The binder covers a mostly helical surface of a bacterial putative addiction module antidote protein, where exposed nonpolar side chains lie among acidic and basic ones. It is a nanobody of 121 residues, numbered sequentially along the chain rather than by an antibody scheme. All structures and outcomes here are computed predictions, not measurements.

Target sequence: MNKRNPAASHEAEMIKDFRSRPRRAAAYLNAALEIACEQNDPSLLLSALATVARARGMSKVARDATLQRESLHRMLSKKGNPQWRSLFRVLRALDLRPRIDAA

Starting design and first lead: QVQLVESGGGLVQPGGSLRLSCAASGIVDIIAPMGWYRQAPGKQRELVARSITPSDTNYADSVKGRFTISRDNDKSTVYLQMNSLKPEDTAVYYCNILALLKGTDDAEISWGQGTQVTVSS

Modelled complex:
Amino acid sequence: MNKRNPAASHEAEMIKDFRSRPRRAAAYLNAALEIACEQNDPSLLLSALATVARARGMSKVARDATLQRESLHRMLSKKGNPQWRSLFRVLRALDLRPRIDAA
Amino acid sequence: QVQLVESGGGLVQPGGSLRLSCAASGIVDIIAPMGWYRQAPGKQRELVARSITPSDTNYADSVKGRFTISRDNDKSTVYLQMNSLKPEDTAVYYCNILALLKGTDDAEISWGQGTQVTVSS
Repeated sequence: MNKRNPAASHEAEMIKDFRSRPRRAAAYLNAALEIACEQNDPSLLLSALATVARARGMSKVARDATLQRESLHRMLSKKGNPQWRSLFRVLRALDLRPRIDAA
Repeated sequence: QVQLVESGGGLVQPGGSLRLSCAASGIVDIIAPMGWYRQAPGKQRELVARSITPSDTNYADSVKGRFTISRDNDKSTVYLQMNSLKPEDTAVYYCNILALLKGTDDAEISWGQGTQVTVSS
């Protein structure tokens, strides 16, 4: 029985979905942010942003955010620690507006 | 909308093994992150292991090398293989998923009810 290689297929499916449904991408990011806040750990949010950025096009997002593509990739890795200014530019490049709620 | 069924917890001696499973059901298009969290008495719930994709995983430092998360997307199931168990691993273990729902632009975070893992002599 052949083992599937679901990693590539799964991410490609998410990227295709987010390209056609930008509101779903935002909902996904908000859910990831909620978990990140609950756990005081941004790693899930950073990974979710990377998937959304890939759906928009990493080179385009980096250009719109005035970042090198490699720097964008590194800052959105699960161990990334982006400066807030860089993160804010990425959010704007993705047409996202963050909101702050009390806990 | 999304229902989670956890199983596999129990009582085990130090050095033993357990395998947790969590099956998701409901009206979903894509189940993205799936993971396991745990909460010991008097402590806050903490991440144990998360699978963002089958090849992209994250582990708490305290469990690296001993625990392995895996997922079967066709069955919407996530597993946690726990080897070399220690008394410090005693906790209620919770399954967590982030699902993209069918027929809407919504996403949903779902938590299981938890399964007790007790490691003691």

## Round 1: D29E

In the D29E variant, predicted recognition of the target is about equal to that of the current lead. In CDR1, D29 forms salt bridges with target R21 and R24 while lying near the like-charged target D17. The longer glutamate keeps all three relationships, which suggests that either acid can serve. The lead retains aspartate.

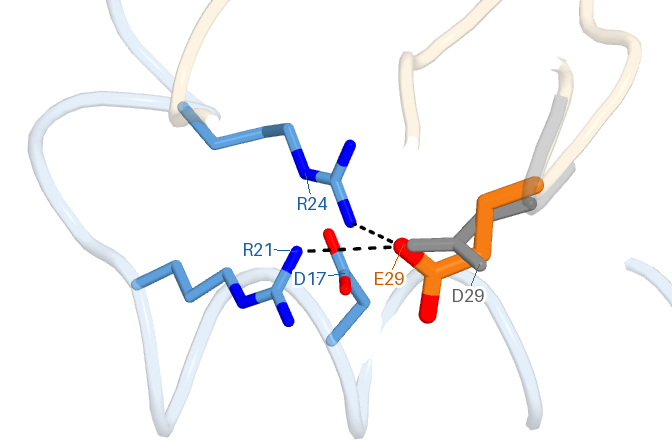
D29E beside target D17, R21 and R24, with the old side chain gray, the new one orange and target residues blue. Dashes in these pictures mark polar contacts in a single prediction; only those that persist from model to model count as bonds in the text.

## Round 2: R50K, D56T, L98F

Together, R50K, D56T and L98F seem to hurt predicted binding badly. In the lead's CDR2, R50 hydrogen-bonds to target S43 and D56 pairs with target K78, while L98 in CDR3 rests on target Y28, A31 and A32. The variant cannot be placed reliably and is dropped. Lost charge pairing or a poorly fitting ring could contribute, but neither is tested alone.

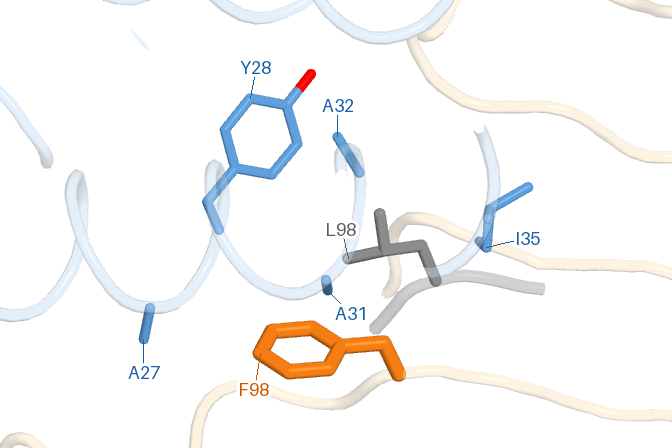
L98F with target A27, Y28, A31, A32 and I35.

## Round 3: R50Q, I52T

Binding-wise, the variant with R50Q and I52T is predicted to be impaired. R50 bonds to target S43 and lies against target L44, and its CDR2 neighbor I52 meets target S47. Glutamine and threonine only graze L44 and S47, so these shorter polar side chains probably lack the reach. Neither is kept.

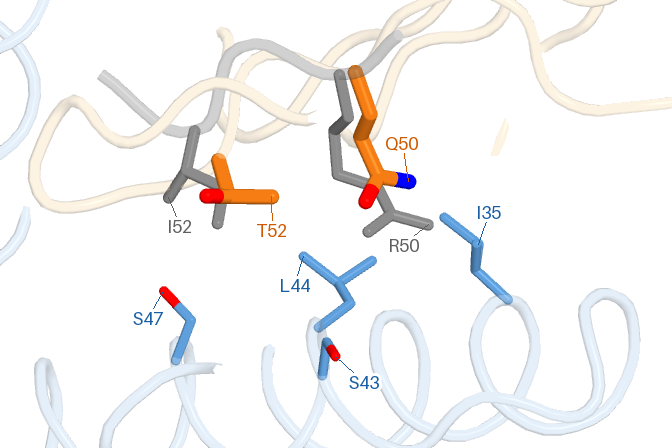
R50Q and I52T with target I35, S43, L44 and S47.

## Round 4: L98N, L101T, D106N

Grafting L98N, L101T and D106N onto the current lead greatly loosens its modelled grip on the target. Of these CDR3 residues, L101 binds target R24 through its backbone and D106 hardly reaches the target, whereas L98 covers a nonpolar patch. A polar amide on that patch is a plausible cause, though there is no dependable pose to check. The set is discarded.

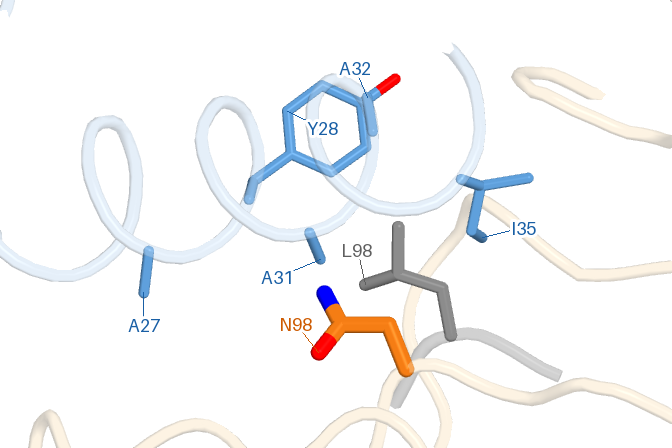
L98N with target A27, Y28, A31, A32 and I35.

## Round 5: D29N, L100T, D105Y

In terms of predicted binding, combining D29N, L100T and D105Y is a large step backward. It removes the charge that pairs with target R21 and R24, shortens the CDR3 leucine lying on target F18 and Y28, and replaces an acid beside target R23 and R24. Any of these might explain why the variant finds no convincing placement. The lead stands.

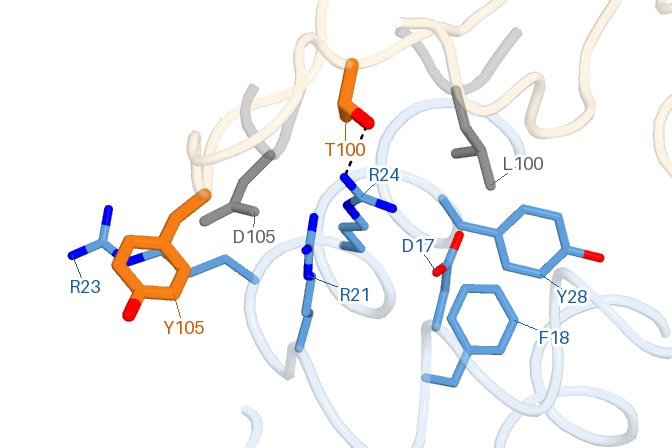
D105Y and L100T with target D17, F18, R21, R23, R24 and Y28.

## Round 6: R50K, L98W, L100G

The expected effect of R50K, L98W and L100G on affinity is detrimental. K50 gains a salt bridge to target D41, but W98 sits on target A27 and A31 without leucine's contact to target Y28, and G100 gives up target F18 and Y28. The binder shifts, perhaps to accommodate the redistributed bulk in CDR3. None of the changes is retained.

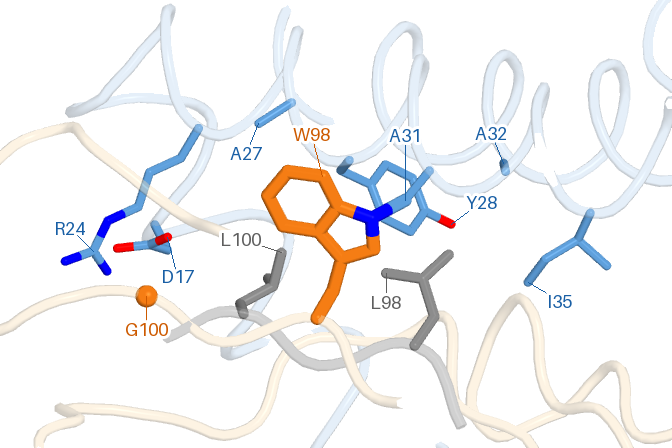
L98W and L100G with target D17, R24, A27, Y28, A31, A32 and I35.

## Round 7: D29F

In the D29F variant, computed recognition of the target is far poorer than in the current lead. Phenylalanine cannot form aspartate's salt bridges to target R21 and R24, and no trustworthy pose emerges. Since glutamate is tolerated, the likely problem is lost negative charge, possibly compounded by the ring's bulk. D29 stays.

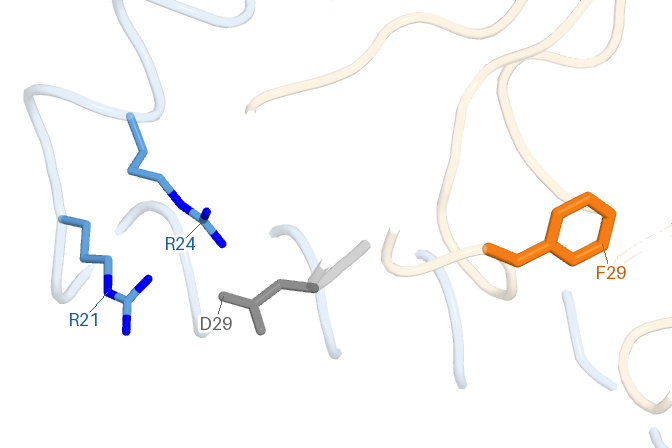
D29F laid onto the earlier design's pose, beside target R21 and R24.

## Round 8: P33R

P33R seems to help predicted binding. The CDR1 proline rests against target Y28 and L44. Arginine still lies on Y28 and adds hydrogen bonds to it, to target S47 and to the backbone of L44. These apparently outweigh the loss of links elsewhere to target R21, S43 and K78, and the variant becomes the current lead.

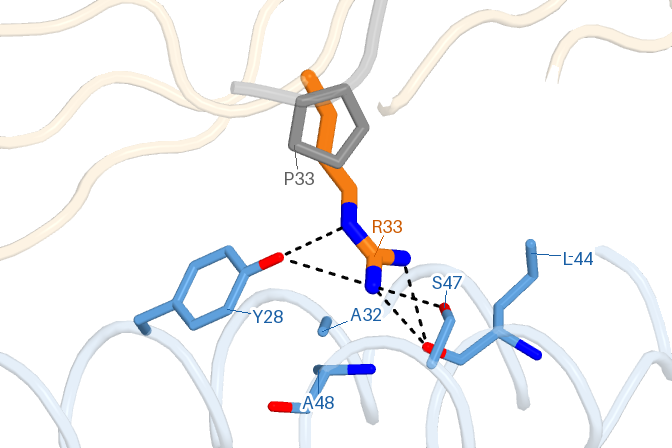
P33R with target Y28, A32, L44, S47 and A48.

## Round 9: A32G, R33P, S55G

Binding-wise, the variant with A32G, R33P and S55G is predicted to be improved. Proline returns to target Y28 and L44, giving up arginine's hydrogen bonds. The glycines make little contact themselves, but next to them binder I31 gains a backbone hydrogen bond to target H10, and binder P54 settles against that histidine.

This new lead differs from the start only by the two glycines, so they jointly account for its advantage over the start, perhaps by letting CDR1 and CDR2 adjust their backbones.

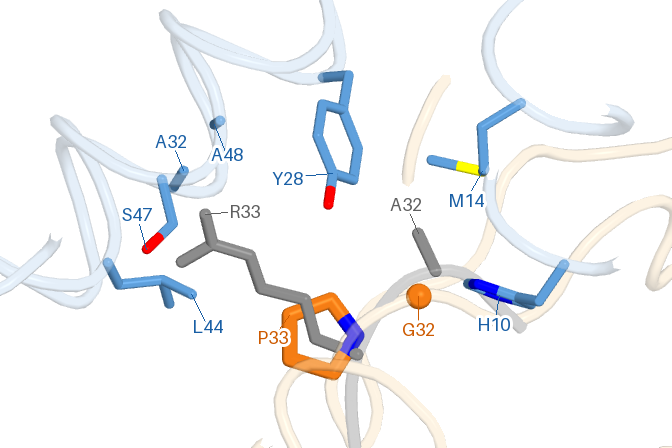
R33P and A32G with target H10, M14, Y28, A32, L44, S47 and A48.

## Round 10: L101D

Grafting L101D onto the current lead loosens its predicted grip. The backbone hydrogen bond to target R24 survives, while in CDR2, I52 leaves target L44 and P54 leaves target P6 and H10. The contacts at position 101 itself do not explain the result. Leucine remains.

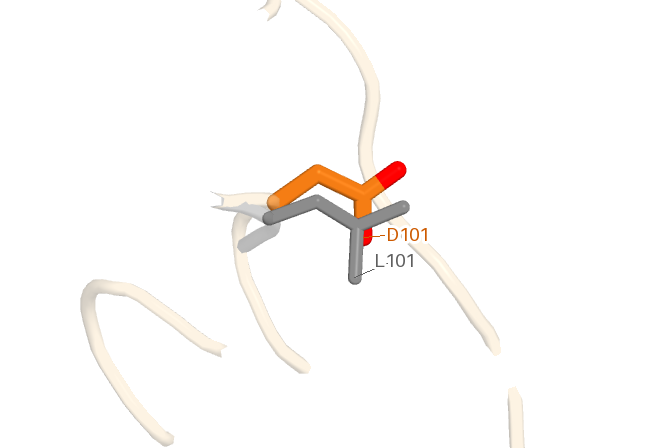
L101D, with no target residue near enough to be drawn.

## Round 11: I30L, L100N, T104S

In terms of modelled binding, the set I30L, L100N and T104S is a major step backward. L100 spans target M14, F18, R24 and Y28, whereas asparagine engages only R24. In CDR1, L30 loses isoleucine's contact with target E13, and in CDR3, S104 preserves a backbone bond to target R24. Lost nonpolar coverage at 100 is the likeliest cause, although it is not isolated. The lead is unchanged.

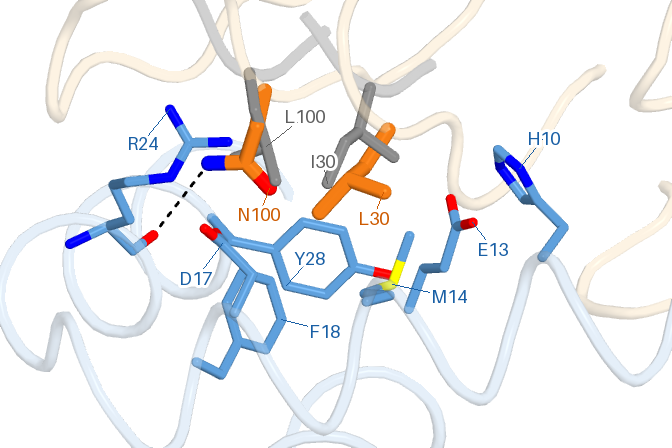
I30L and L100N with target H10, E13, M14, D17, F18, R24 and Y28.

## Round 12: L101Y, I109T

The expected effect of L101Y and I109T on affinity is strongly detrimental. Y101 keeps the backbone bond to target R24. Late in CDR3, I109 covers target A31, E34 and I35; threonine loses E34, and binder L98 also parts from I35. A hydroxyl may suit this largely nonpolar patch poorly, but the tyrosine could share the blame. Both changes are dropped.

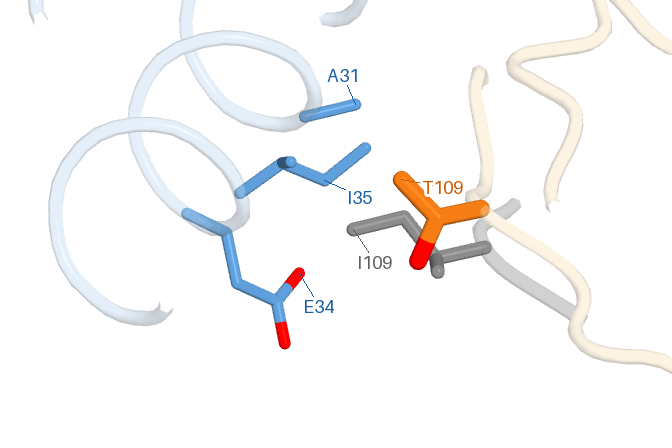
I109T with target A31, E34 and I35.

## Round 13: N58D, I109V

With N58D and I109V, predicted recognition of the target is improved over the current lead. In CDR2, N58 only brushes target K78, whereas aspartate forms a salt bridge with it, joining binder D56. Valine keeps isoleucine's contacts with target A31, E34 and I35. The added charge pair is the more apparent explanation, though the changes arrive together. Both pass into the new lead.

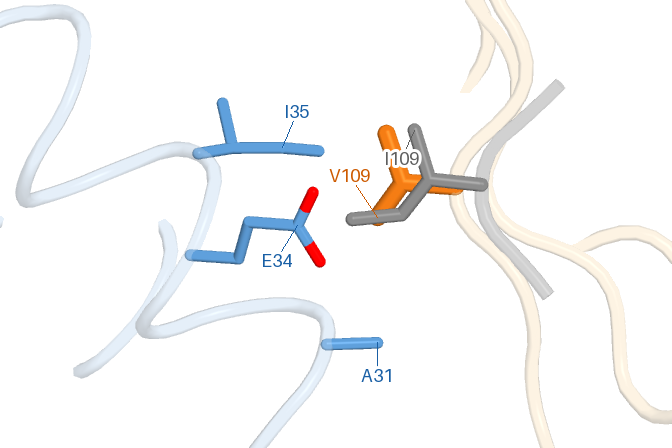
I109V with target A31, E34 and I35.

## Round 14: I30F

I30F seems to hurt computed binding. Phenylalanine retains isoleucine's contacts with target E13, M14 and D17 and also reaches target H10. Meanwhile, binder T53 loses H10 and binder P54 loses target P6. The ring may gain its extra contact by disturbing CDR2, and it is not adopted.

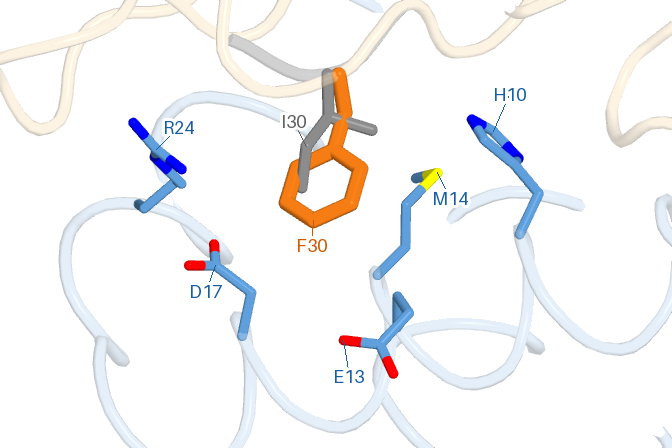
I30F with target H10, E13, M14, D17 and R24.

## Round 15: I30F, V109I

Binding-wise, the variant with I30F and V109I is modelled as impaired. Isoleucine at 109 touches the same target residues as valine. F30 again reaches target H10, with the same CDR2 losses as before, which points to the ring as the probable liability. The lead keeps I30 and V109.

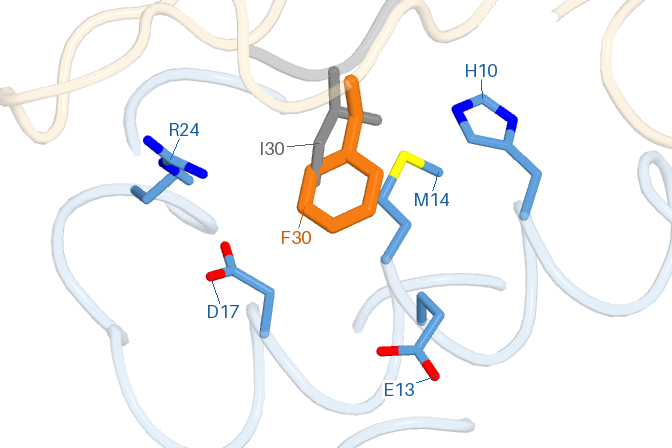
I30F among target H10, E13, M14, D17 and R24.

## Round 16: D29E, I30F, D58N

Grafting D29E, I30F and D58N onto the current lead weakens its predicted grip. E29 pairs with both target R21 and R24, where this lead's aspartate pairs only with R24. However, N58 gives up the salt bridge to target K78, and the CDR2 losses seen with F30 recur. Since I30F is unfavorable alone, the part played by the other changes is unclear. None is carried forward.

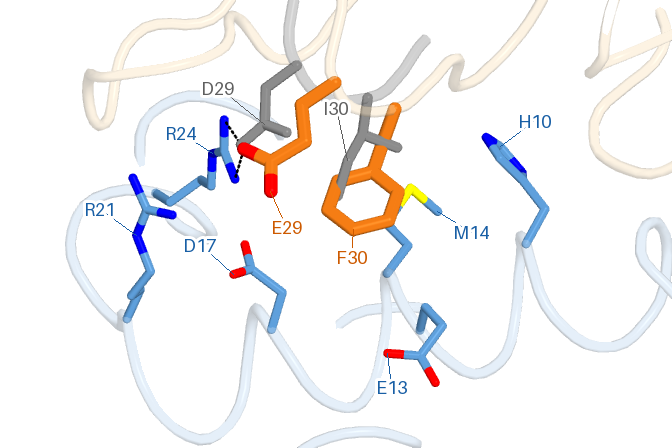
I30F and D29E with target H10, E13, M14, D17, R21 and R24.

## Round 17: D29G, D56N

In terms of predicted binding, D29G with D56N is a step backward. Glycine makes no lasting contact where D29 pairs with target R24, and asparagine only skims target K78, the partner of D56. Removing acids from two basic sites probably explains the decline, in unknown shares. Both aspartates stay.

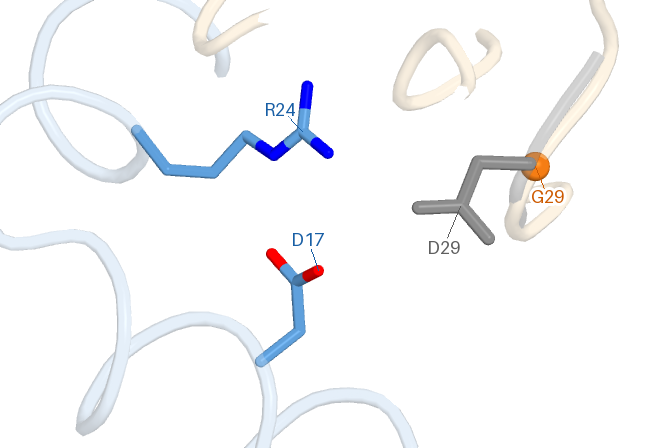
D29G with target D17 and R24.

## Round 18: I52W, A107G

The expected effect of I52W and A107G on affinity is severely detrimental. In the lead, I52 lies against target L44, and A107 in CDR3 against target A27. Tryptophan may crowd the first site while glycine removes a methyl group from the second, but the variant's placement is too uncertain to tell. The lead stands.

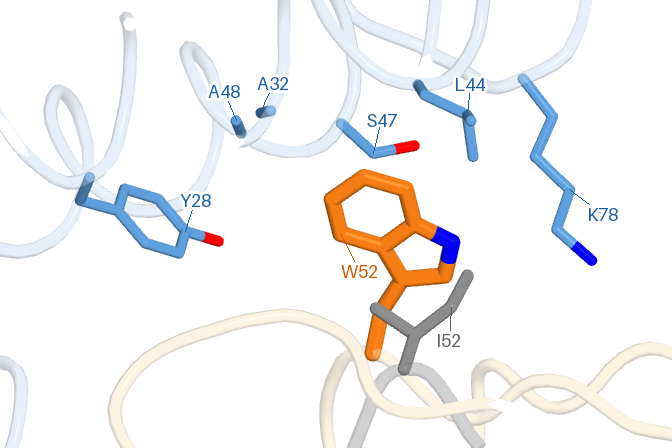
I52W with target Y28, A32, L44, S47, A48 and K78.

## The final design

The best design is the lead from round 13, which carries A32G, S55G, N58D and I109V. It is predicted to bind far better than the start, and its interface is modelled with confidence.

Final sequence: QVQLVESGGGLVQPGGSLRLSCAASGIVDIIGPMGWYRQAPGKQRELVARSITPGDTDYADSVKGRFTISRDNDKSTVYLQMNSLKPEDTAVYYCNILALLKGTDDAEVSWGQGTQVTVSS

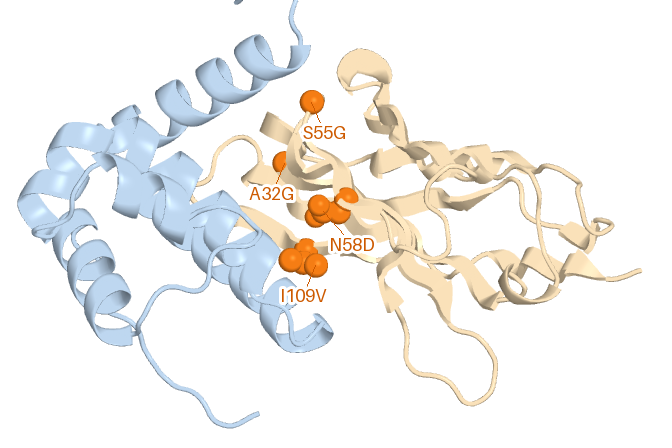
The whole final complex, with the target pale blue, the binder pale orange and side chains that differ from the start as orange spheres.

## What this target wants from a binder

The predictions favor a nonpolar center of moderately sized side chains. Binder L98 and L100 cover the surface around target Y28, I30 lies over target M14, I52 meets target L44, and valine or isoleucine at 109 covers target A31 and I35. Around this center they favor acids facing the target's bases: aspartate or glutamate at 29 for target R24, and aspartates at 56 and 58 for target K78. They also favor keeping binder R50 and pairing glycines at 32 and 55 with P33, while arginine at 33 helps in the starting background.

The clearest things to avoid, each unfavorable alone in the predictions, are phenylalanine at 29 or 30 and aspartate at 101. Combined changes argue more tentatively against aromatic rings at 52 or 98, polar side chains at 52, 98, 100 or 109, and glycine at 100.